The target is a DJ-1/PfpI domain-containing protein.

Target sequence: MKILIVASNYGVWAEELQGPWDALKGAGHDLTLATYLGKTPLPGAISMDPDFVDPQQKIKMNPPELLTRINEILDSGEWSAPIRTRDADMAEHDALVVVGGAGSALDVAGNGLVHRLVLDAYRQGKTIGALCYAVGALAFTRDPDNGMRSVIYGKHVTAHPHAWDFVDDLEYDVVRATPDNPRLQLKTSGFVFPLQYMVEDAVGPDGSVAADPTTSRERPSVVYDPPFVTGLSVESAQAFGAKLVEVLANKPVSAHA

Starting minibinder: DRYEKWEIIVRASNELVRIHEEMKNEEAKKEFERLIRELRRLLDEEDFEKIEKLLRKLFREFR

The predicted pose of the binder on its target:
Amino acid sequence: MKILIVASNYGVWAEELQGPWDALKGAGHDLTLATYLGKTPLPGAISMDPDFVDPQQKIKMNPPELLTRINEILDSGEWSAPIRTRDADMAEHDALVVVGGAGSALDVAGNGLVHRLVLDAYRQGKTIGALCYAVGALAFTRDPDNGMRSVIYGKHVTAHPHAWDFVDDLEYDVVRATPDNPRLQLKTSGFVFPLQYMVEDAVGPDGSVAADPTTSRERPSVVYDPPFVTGLSVESAQAFGAKLVEVLANKPVSAHA
Amino acid sequence: DRYEKWEIIVRASNELVRIHEEMKNEEAKKEFERLIRELRRLLDEEDFEKIEKLLRKLFREFR
């Protein structure tokens, strides 16, 4: 199948792109990256640090073996040729996957171009995956056929727990990799919205949100409520990728080229 | 309502990033960055009336 993957240009969480990327590619799917600027979705610096301890969860977030794999992908250029989100068309793809990271709050969750892709995929009966803060892109996509309610109204989805929200830097200073510092040193603008509350409002009284802060790599949180596959955060990235592979294996192949 | 207010703010964030990236005048860029730090503080307080006024100012003055 042909899979469109949307990632932030303002700091993707490295494993949140790697997990679904490797799972879907390993299952033989054809992957296309889209980013707001059409530039490589570089990882946020803390997502590439094997010693980073999450200030809320108090655990090391980044297994070294996954960082080795991510560096191989970056060195190989597999993520070097994204299209611009504005140029993407769901008619060309069999599924949509939107990945998270602190940057997704800036150029993914509230991005009308991403909402267009979500609504098109929804109307075309295509699978829609969203991980971590990228679930905001689902929450903020309104359905004109359902009173302008969210496309996830009445659905069961995950949301990054509010208890895990933190601010890396309070200054609005988007720092990108440069020739003098080729390892990404991305600081967030400190702009964090309360995703969990927004998703709770979006699903309405008959929906539900899985946002359990006791979620871990040993007990990941991935919810499938067709057409949506949602994953809670980075600890669920591998399970999220695996669930996408499972769901797509049960769908008919599109007639497009 | 609080959901709709946050929806507007989150949608605006994408355009604010684009404006900052395209800005070439250093003095205007410094003033924009100062106002973004003020916005961040207001977001933490959820002062939606002041947030709306500041967003209108940012889009009016910086295109």
């Amino acid at each position: 199948m042909k899979i469109l993957i949307v990632a932030s240009n303002y700091g993707v969480w490295a494993e949140e792109l790697q997990g679904p990327w490797d799972a879907l590619k390993g299952a033989g799917h054809d992957l296309t990256l889209a980013t707001y600027l059409g530039k490589t979705p570089l990882p946020g610096a803390i997502s590439m640090d094997p010693d980073f301890v999450d200030p809320q969860q108090k655990i090391k977030m980044n297994p070294p073996e996954l960082l080795t794999r991510i560096n191989e992908i970056l060195d190989s250029g597999e993520w070097s040729a994204p299209i611009r989100t504005r140029d993407a068309d769901m008619a060309e793809h069999d599924a949509l996957v939107v990945v998270g990271g602190a940057g997704s709050a800036l150029d993914v969750a509230g991005n009308g171009l991403v909402h267009r892709l979500v609504l098109d995929a929804y109307r075309q009966g295509k699978t829609i995956g969203a991980l971590c803060y990228a679930v905001g892109a689902l929450a903020f996509t309104r359905d004109p056929d359902n009173g302008m309610r969210s496309v996830i109204y009445g659905k069961h989805v995950t949301a990054h727990p509010h208890a895990w929200d933190f601010v890396d830097d309070l200054e609005y200073d988007v720092v990108r990799a440069t020739p003098d510092n080729p390892r990404l040193q991305l600081k967030t603008s400190g702009f964090v919205f309360p995703l969990q509350y927004m998703v709770e409002d979006a699903v309405g009284p008959d929906g539900s949100v899985a946002a359990d802060p006791t979620t871990s790599r040993e007990r990941p949180s991935v919810v499938y409520d067709p057409p949506f596959v949602t994953g809670l955060s980075v600890e669920s990235a591998q399970a999220f990728g695996a669930k996408l592979v499972e769901v797509l294996a049960n769908k008919p192949v599109s007639a497009h080229a | 309502d609080r959901y709709e207010k946050w929806e507007i703010i989150v949608r605006a964030s994408n355009e604010l990033v684009r404006i900052h990236e395209e800005m070439k005048n250093e003095e205007a860029k410094k003033e924009f960055e100062r106002l973004i730090r003020e916005l961040r503080r207001l977001l933490d307080e959820e002062d939606f009336e002041k947030i709306e006024k500041l967003l209108r100012k940012l889009f009016r003055e910086f295109r």

Every structure and binding outcome described here was computed, and none was measured.

## Candidate 1

Our model estimated that the binder mutations Tyr3→Asn/Arg11→Thr/Ser13→Ile/Val17→Met diminished binding relative to the parent, meaning the best design so far. Binder Tyr3 had hydrogen-bonded to the backbone of target Ala139 and rested against Phe140, Asp201 and Ala202, while binder Arg11 had bonded to target His115. The shorter replacements probably could not cover that ground, but the candidate could not be placed reliably, so the cause stayed uncertain.

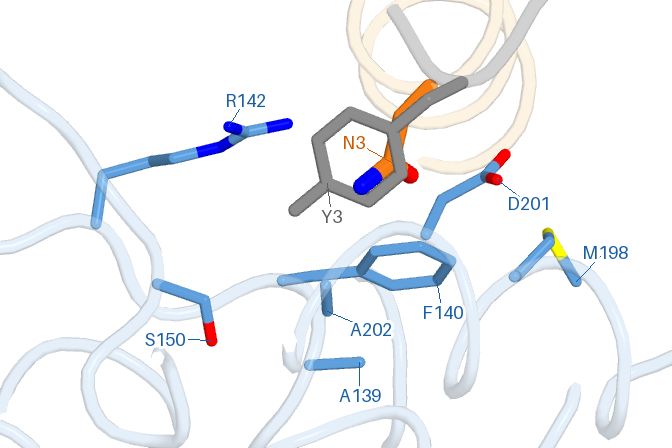
Tyr3→Asn near target Ala139, Phe140 and Asp201, with the old side chain gray, the new one orange and target residues blue. The close-ups each come from a single predicted structure, whose polar contacts are dashed; the text follows the consensus of the predictions, so the two can differ.

## Candidate 2

In the Ile9→Tyr/Arg11→Tyr/Arg18→Ile/Arg40→His variant, the predicted interaction with the target was weakened. No trustworthy complex emerged. In the parent, Arg11 and Arg40 had hydrogen-bonded to the target backbone at Phe140 and Gly190, respectively. Rings cannot easily imitate arginine's long, flexible reach, which may have mattered.

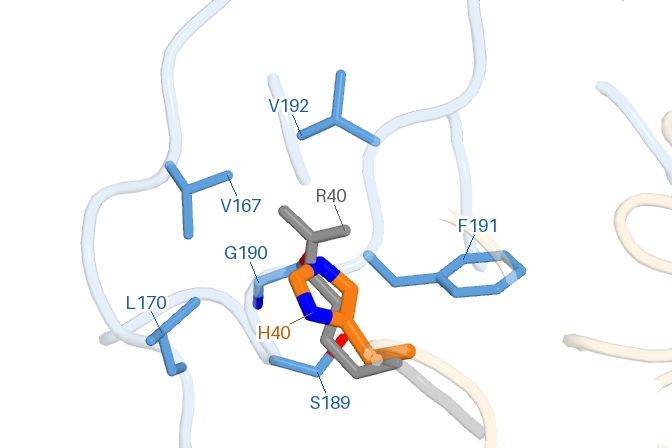
Arg40→His, overlaid on the parent's pose, near target Ser189, Gly190 and Phe191.

## Candidate 3

Grafting Ser13→Ile/His20→Ala onto the parent loosened its predicted grip and left its placement uncertain. Binder Ser13 had hydrogen-bonded to the backbone of target Ala105 and touched Phe191, whereas binder His20 had only grazed target Tyr172. Isoleucine removes the hydroxyl and adds bulk, making it the likelier culprit.

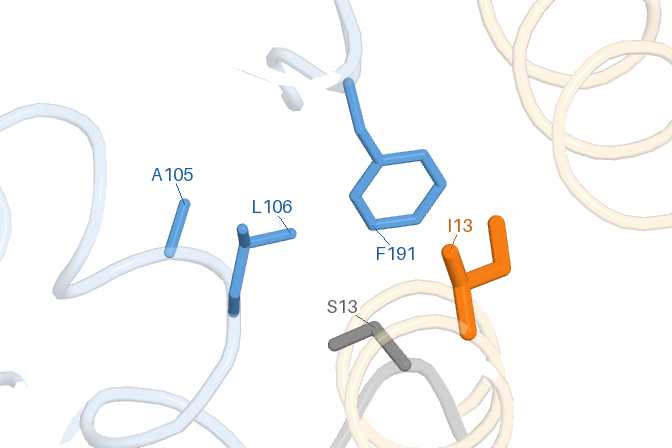
Ser13→Ile, overlaid on the parent's pose, beside target Ala105, Leu106 and Phe191.

## Candidate 4

The Val17→Tyr/His20→Tyr mutant looked like an improvement in predicted binding, and it became the parent. On the binder's first helix, Tyr17 kept valine's contact with target Leu106 but not with Tyr10, and Tyr20 found no lasting partner. Elsewhere, binder Trp6 gained a hydrogen bond to target Asp201, and binder Glu21 settled against target Tyr10. The benefit may therefore have come from a reseating of the helix.

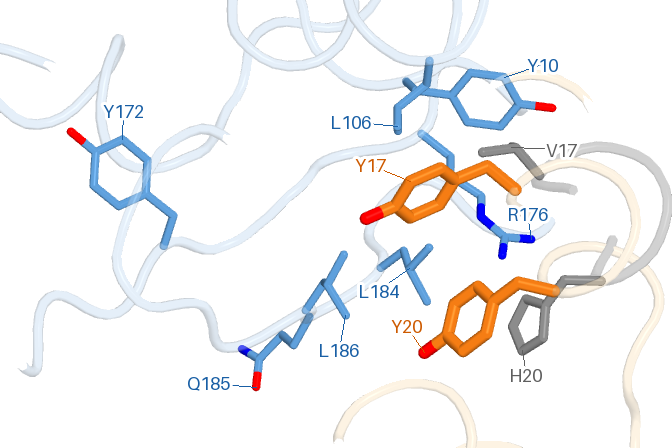
Val17→Tyr/His20→Tyr with target Tyr10, Leu106, Tyr172 and Leu186.

## Candidate 5

The short version for Tyr17→Val/Arg18→Tyr/Lys24→Asp: much worse predicted binding, with no dependable placement. Binder Tyr17 had leaned on target Leu106, binder Arg18 had merely brushed target Tyr36, and Lys24 had sat unengaged in the binder's loop. Since valine had already served at position 17, the old contacts did not explain so large a drop.

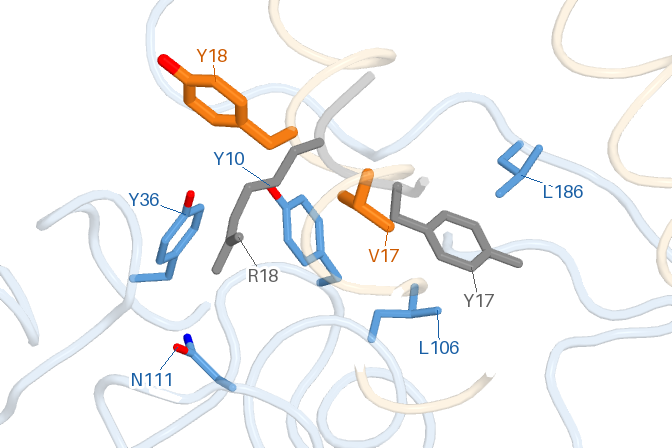
Tyr17→Val/Arg18→Tyr near target Tyr10, Tyr36 and Leu106.

## Candidate 6

Ser13→Ile/Tyr20→Asn/Asn25→Asp/Asp44→Gly was flagged in the prediction as far looser than the parent, and its binding geometry was unresolved. Asp44, on the binder's second helix, had hydrogen-bonded to target His162 and touched Phe166. Glycine offers no side chain for that job and tends to destabilize helices. Binder Ile13 was also suspect, having appeared in earlier setbacks.

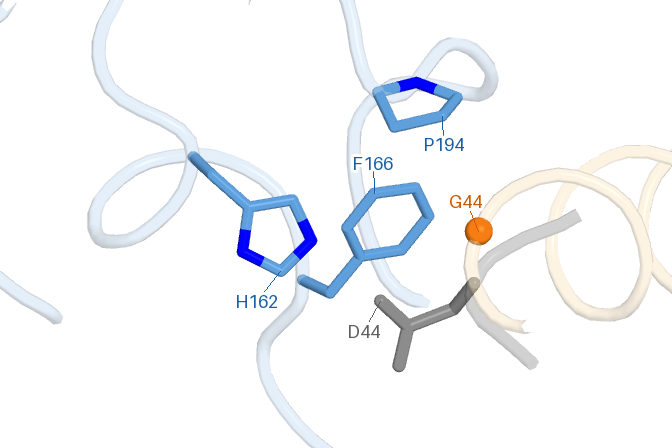
Asp44→Gly, overlaid on the parent's pose, near target His162, Phe166 and Pro194.

## Candidate 7

Our model estimated that Glu4→Gly/Glu7→Lys/Arg40→Glu sharply diminished binding. Without a credible complex, I could only infer that the charge reversals hurt. Binder Glu7 had formed a salt bridge with target Arg142, which lysine would repel. Binder Arg40 had hydrogen-bonded to the backbone of target Gly190, and glutamate cannot stand in as a donor.

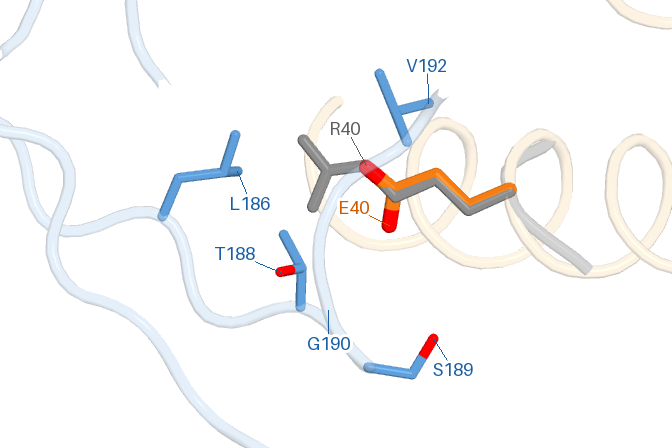
Arg40→Glu, overlaid on the parent's pose, beside target Ser189, Gly190 and Val192.

## Candidate 8

In the Glu7→Asp/Tyr17→Asp/Arg18→Glu variant, the computed interaction was greatly weakened, and the binder found no convincing seat. Aspartate at binder position 17 would put a charge against the greasy side chain of target Leu106, a plausible penalty. Shortening binder Glu7 might also have strained its bridge to target Arg142, though nothing here isolated that effect.

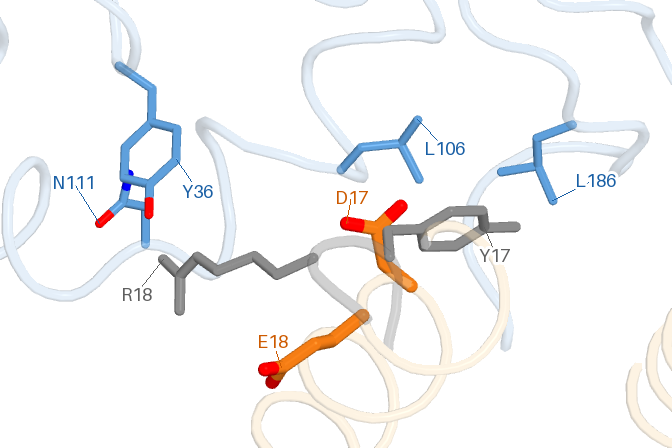
Tyr17→Asp/Arg18→Glu with target Tyr36, Leu106 and Asn111.

## Candidate 9

Putting Tyr20→Ile/Arg34→Glu into the parent loosened its modelled grip severely. Neither original residue had held a consistent contact with the target, and the new complex was too uncertain to read, so the contacts offered no explanation.

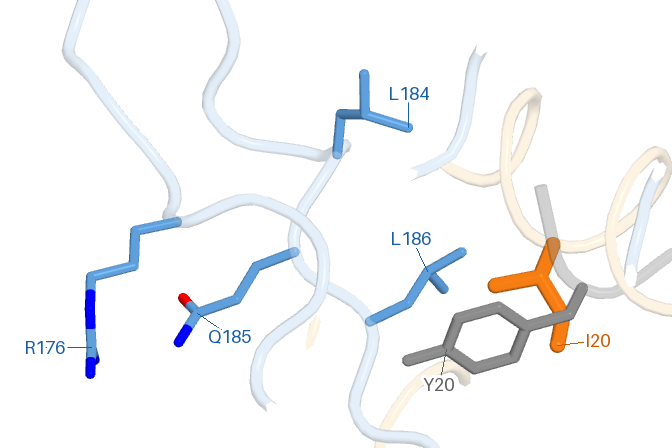
Tyr20→Ile near target Arg176, Leu184, Gln185 and Leu186.

## Candidate 10

Honestly, the Tyr17→Val/Asn25→Ser/Asp44→Ser mutant looked like a wash in the prediction, so the parent stayed. Binder Val17 lay against target Tyr10 and Leu106, while binder Ser44 gave up aspartate's contacts with target His162 and Phe166. Apparently neither Tyr17 nor Asp44 was indispensable to this binder, although new contacts from its Tyr3 and Asn14 may have compensated.

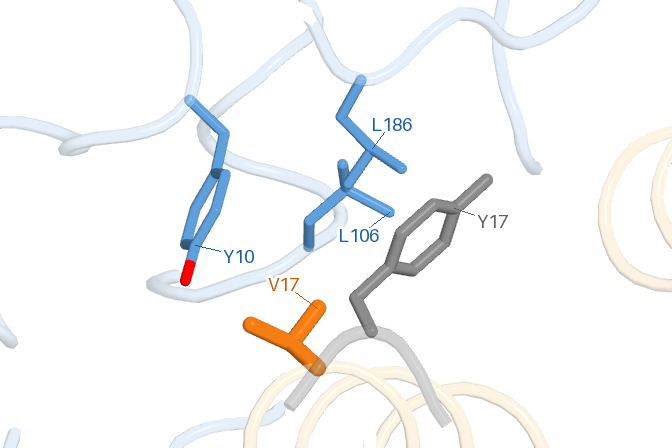
Tyr17→Val beside target Tyr10, Leu106 and Leu186.

## Candidate 11

The short version for Val10→Ala/Asn14→Phe/Glu46→Gln: far better predicted binding, and a new parent. Binder Ala10 still touched target Phe140 and Phe193, though no longer Gly110 or Met198. Binder Phe14 traded asparagine's hydrogen bond to the target backbone for broad packing across Tyr10, Tyr36, Leu106 and Asp107, and binder Gln46 stayed against target Tyr197. Binder Arg40 also gained a salt bridge to target Asp165.

The new ring was the conspicuous change, but the smaller alanine may have let the helix sit more snugly. This candidate could not separate those explanations.

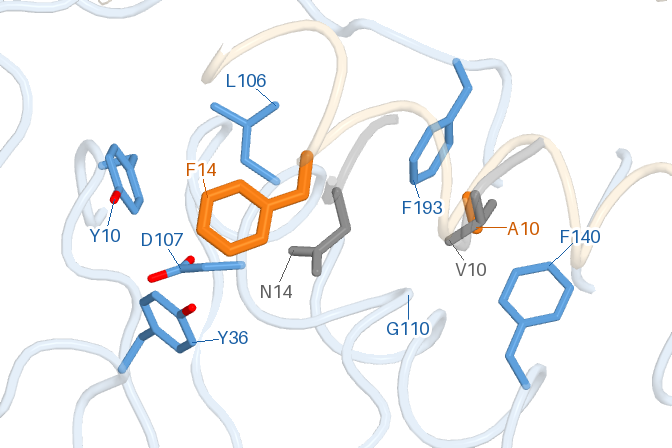
Val10→Ala/Asn14→Phe among target Tyr36, Leu106, Phe140 and Phe193.

## Candidate 12

Tyr17→Val/Arg40→Lys came out looser than the parent in the prediction. Binder Arg40 had bridged to target Asp165, bonded to the Phe191 backbone and lain along Phe193 and Pro194. Lysine managed only a hydrogen bond to the backbone of target Ser189. Since binder Val17 kept its hydrophobic contacts and had been tolerated in candidate 10, the likelier cost was losing arginine's flat guanidinium group, which can bond in several directions.

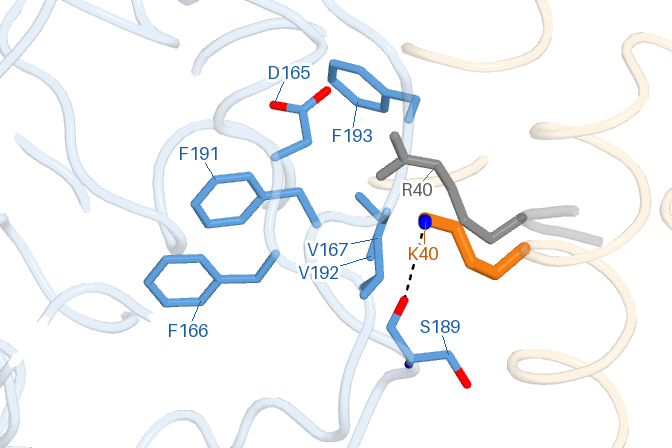
Arg40→Lys with target Asp165, Ser189, Phe191 and Phe193.

## Candidate 13

Our model estimated that Ile9→Val/Arg11→Lys/Ser13→Val/Leu43→Thr boosted binding, and all four mutations were carried forward. Where serine had touched only target Phe193, binder Val13 also reached Leu106 and Val192. Binder Val9 added target Phe193 to its Met198 contact, binder Lys11 stayed on target Gly110, and binder Thr43 kept target Pro194 while losing Phe193.

Valine plausibly suited the hydrophobic patch facing position 13. The larger isoleucine had appeared there only in losing candidates, but with other parents and companion mutations, so a size limit remained a guess.

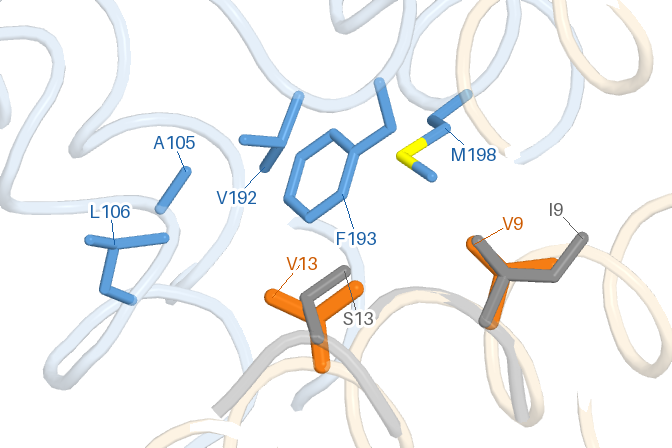
Ser13→Val/Ile9→Val near target Leu106, Val192, Phe193 and Met198.

## Candidate 14

In the Trp6→Phe/Glu7→Ile/Glu33→Gln variant, the modelled interaction was weakened. Binder Phe6, smaller and lacking the indole NH, lost the hydrogen bond to target Asp201 and the contacts with Phe140 and Pro194. Binder Ile7 could not form a salt bridge with target Arg142, although binder Glu4 took that over, and binder Tyr3 also shed packing. Position 33 was peripheral either way, so the damage probably lay in the first helix.

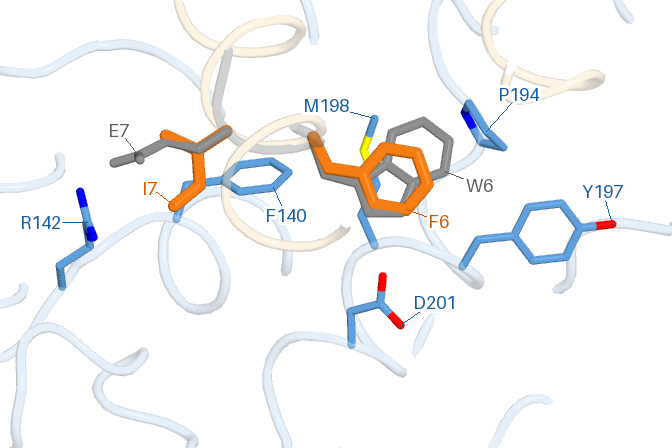
Trp6→Phe/Glu7→Ile with target Phe140, Arg142, Pro194 and Asp201.

## Candidate 15

Grafting Glu4→Pro/Ala10→Ile/Lys11→Arg/Arg18→Ala onto the parent greatly loosened its predicted grip. Binder Ile10 met target Phe191 and Met198 in place of Phe193, which binder Val9 also lost, suggesting that extra bulk shifted the fit. Binder Ala18 forfeited arginine's hydrogen bonds to target Tyr10 and the Leu106 backbone, and proline may have disturbed the helix. Binder Arg11 regained its bonds to target His115 and the Phe140 backbone, evidently too little to compensate.

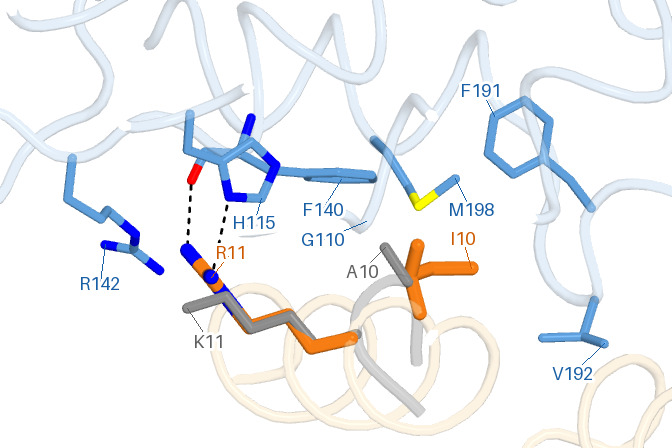
Ala10→Ile/Lys11→Arg near target His115, Phe140, Phe191 and Met198.

## Candidate 16

The Glu7→Asp/Phe14→Asn mutant looked level with the parent in predicted binding and was not kept. Binder Asp7 preserved the salt bridge to target Arg142. Binder Asn14 held target Gly110 and Asn111 but let go of Tyr36 and Asp107. This cast doubt on the phenylalanine as the main source of candidate 11's gain, although new polar contacts from binder Glu4 and Lys11 may have masked a loss.

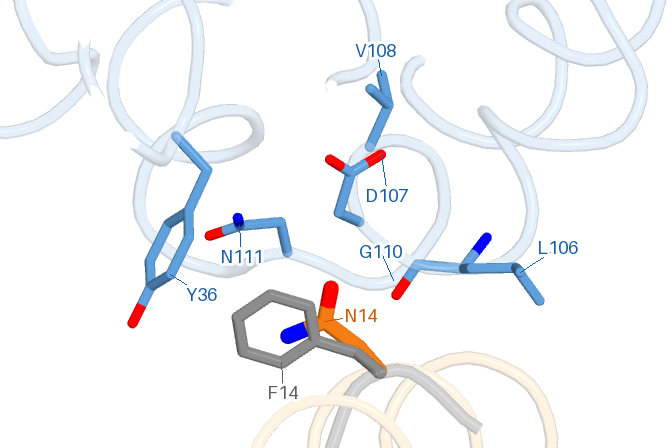
Phe14→Asn beside target Tyr36, Asp107, Gly110 and Asn111.

## Candidate 17

The short version for Tyr3→Phe/Arg37→Ala: likely no change in computed binding, and the parent stayed. Binder Phe3 reproduced tyrosine's packing without the hydrogen bond to target Ala139, suggesting that the ring mattered more than the hydroxyl. Binder Ala37 lost the salt bridge to target Asp169 at little apparent cost.

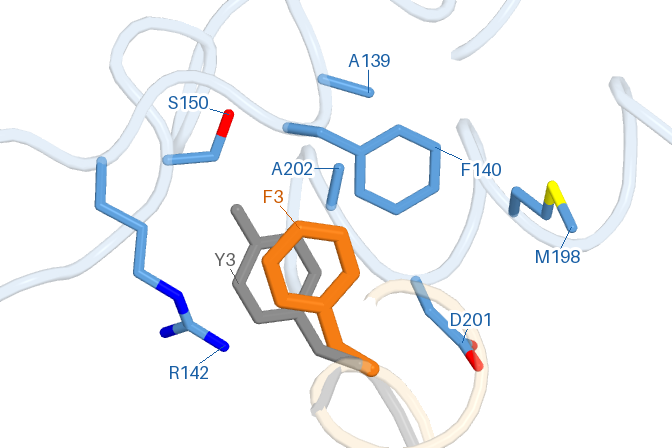
Tyr3→Phe among target Ala139, Phe140, Arg142 and Asp201.

## What the predictions favored

The best design was candidate 13, predicted to bind far better than the start. It carried Ile9→Val/Val10→Ala/Arg11→Lys/Ser13→Val/Asn14→Phe/Val17→Tyr/His20→Tyr/Leu43→Thr/Glu46→Gln.

Final sequence: DRYEKWEIVAKAVFELYRIYEEMKNEEAKKEFERLIRELRRLTDEQDFEKIEKLLRKLFREFR

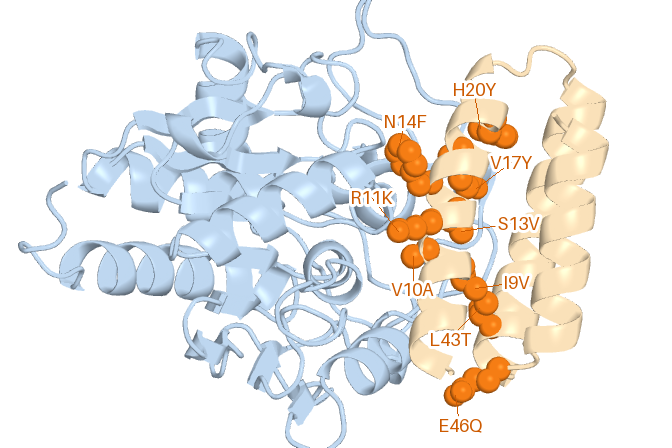
The final complex, with the target pale blue, the binder pale orange and side chains that differ from the start as orange spheres.

Because mutations always came in groups, the preferences at single positions remain inferences. Early in the binder's first helix, the predictions favored an aromatic ring at 3 and tryptophan at 6, both against target Phe140 and Asp201, with an acid at 7 facing target Arg142. In the middle they favored compact hydrophobic residues, the binder's Val9, Ala10 and Val13, around target Phe193. Position 14 accepted phenylalanine or asparagine, position 17 suited tyrosine or valine against target Leu106, and arginine at 18 supplied hydrogen bonds nearby. On the second helix, the clearest preference was arginine at 40, engaging target Asp165 and the backbone of Phe191 and Phe193.

The predictions argued against isoleucine at binder positions 10 and 13, smaller replacements for Trp6, charge reversals at 7 and 40, and an acid at 17. Glycine or proline within the helices appeared only in much poorer candidates, and even lysine seemed an inadequate substitute for the binder's Arg40.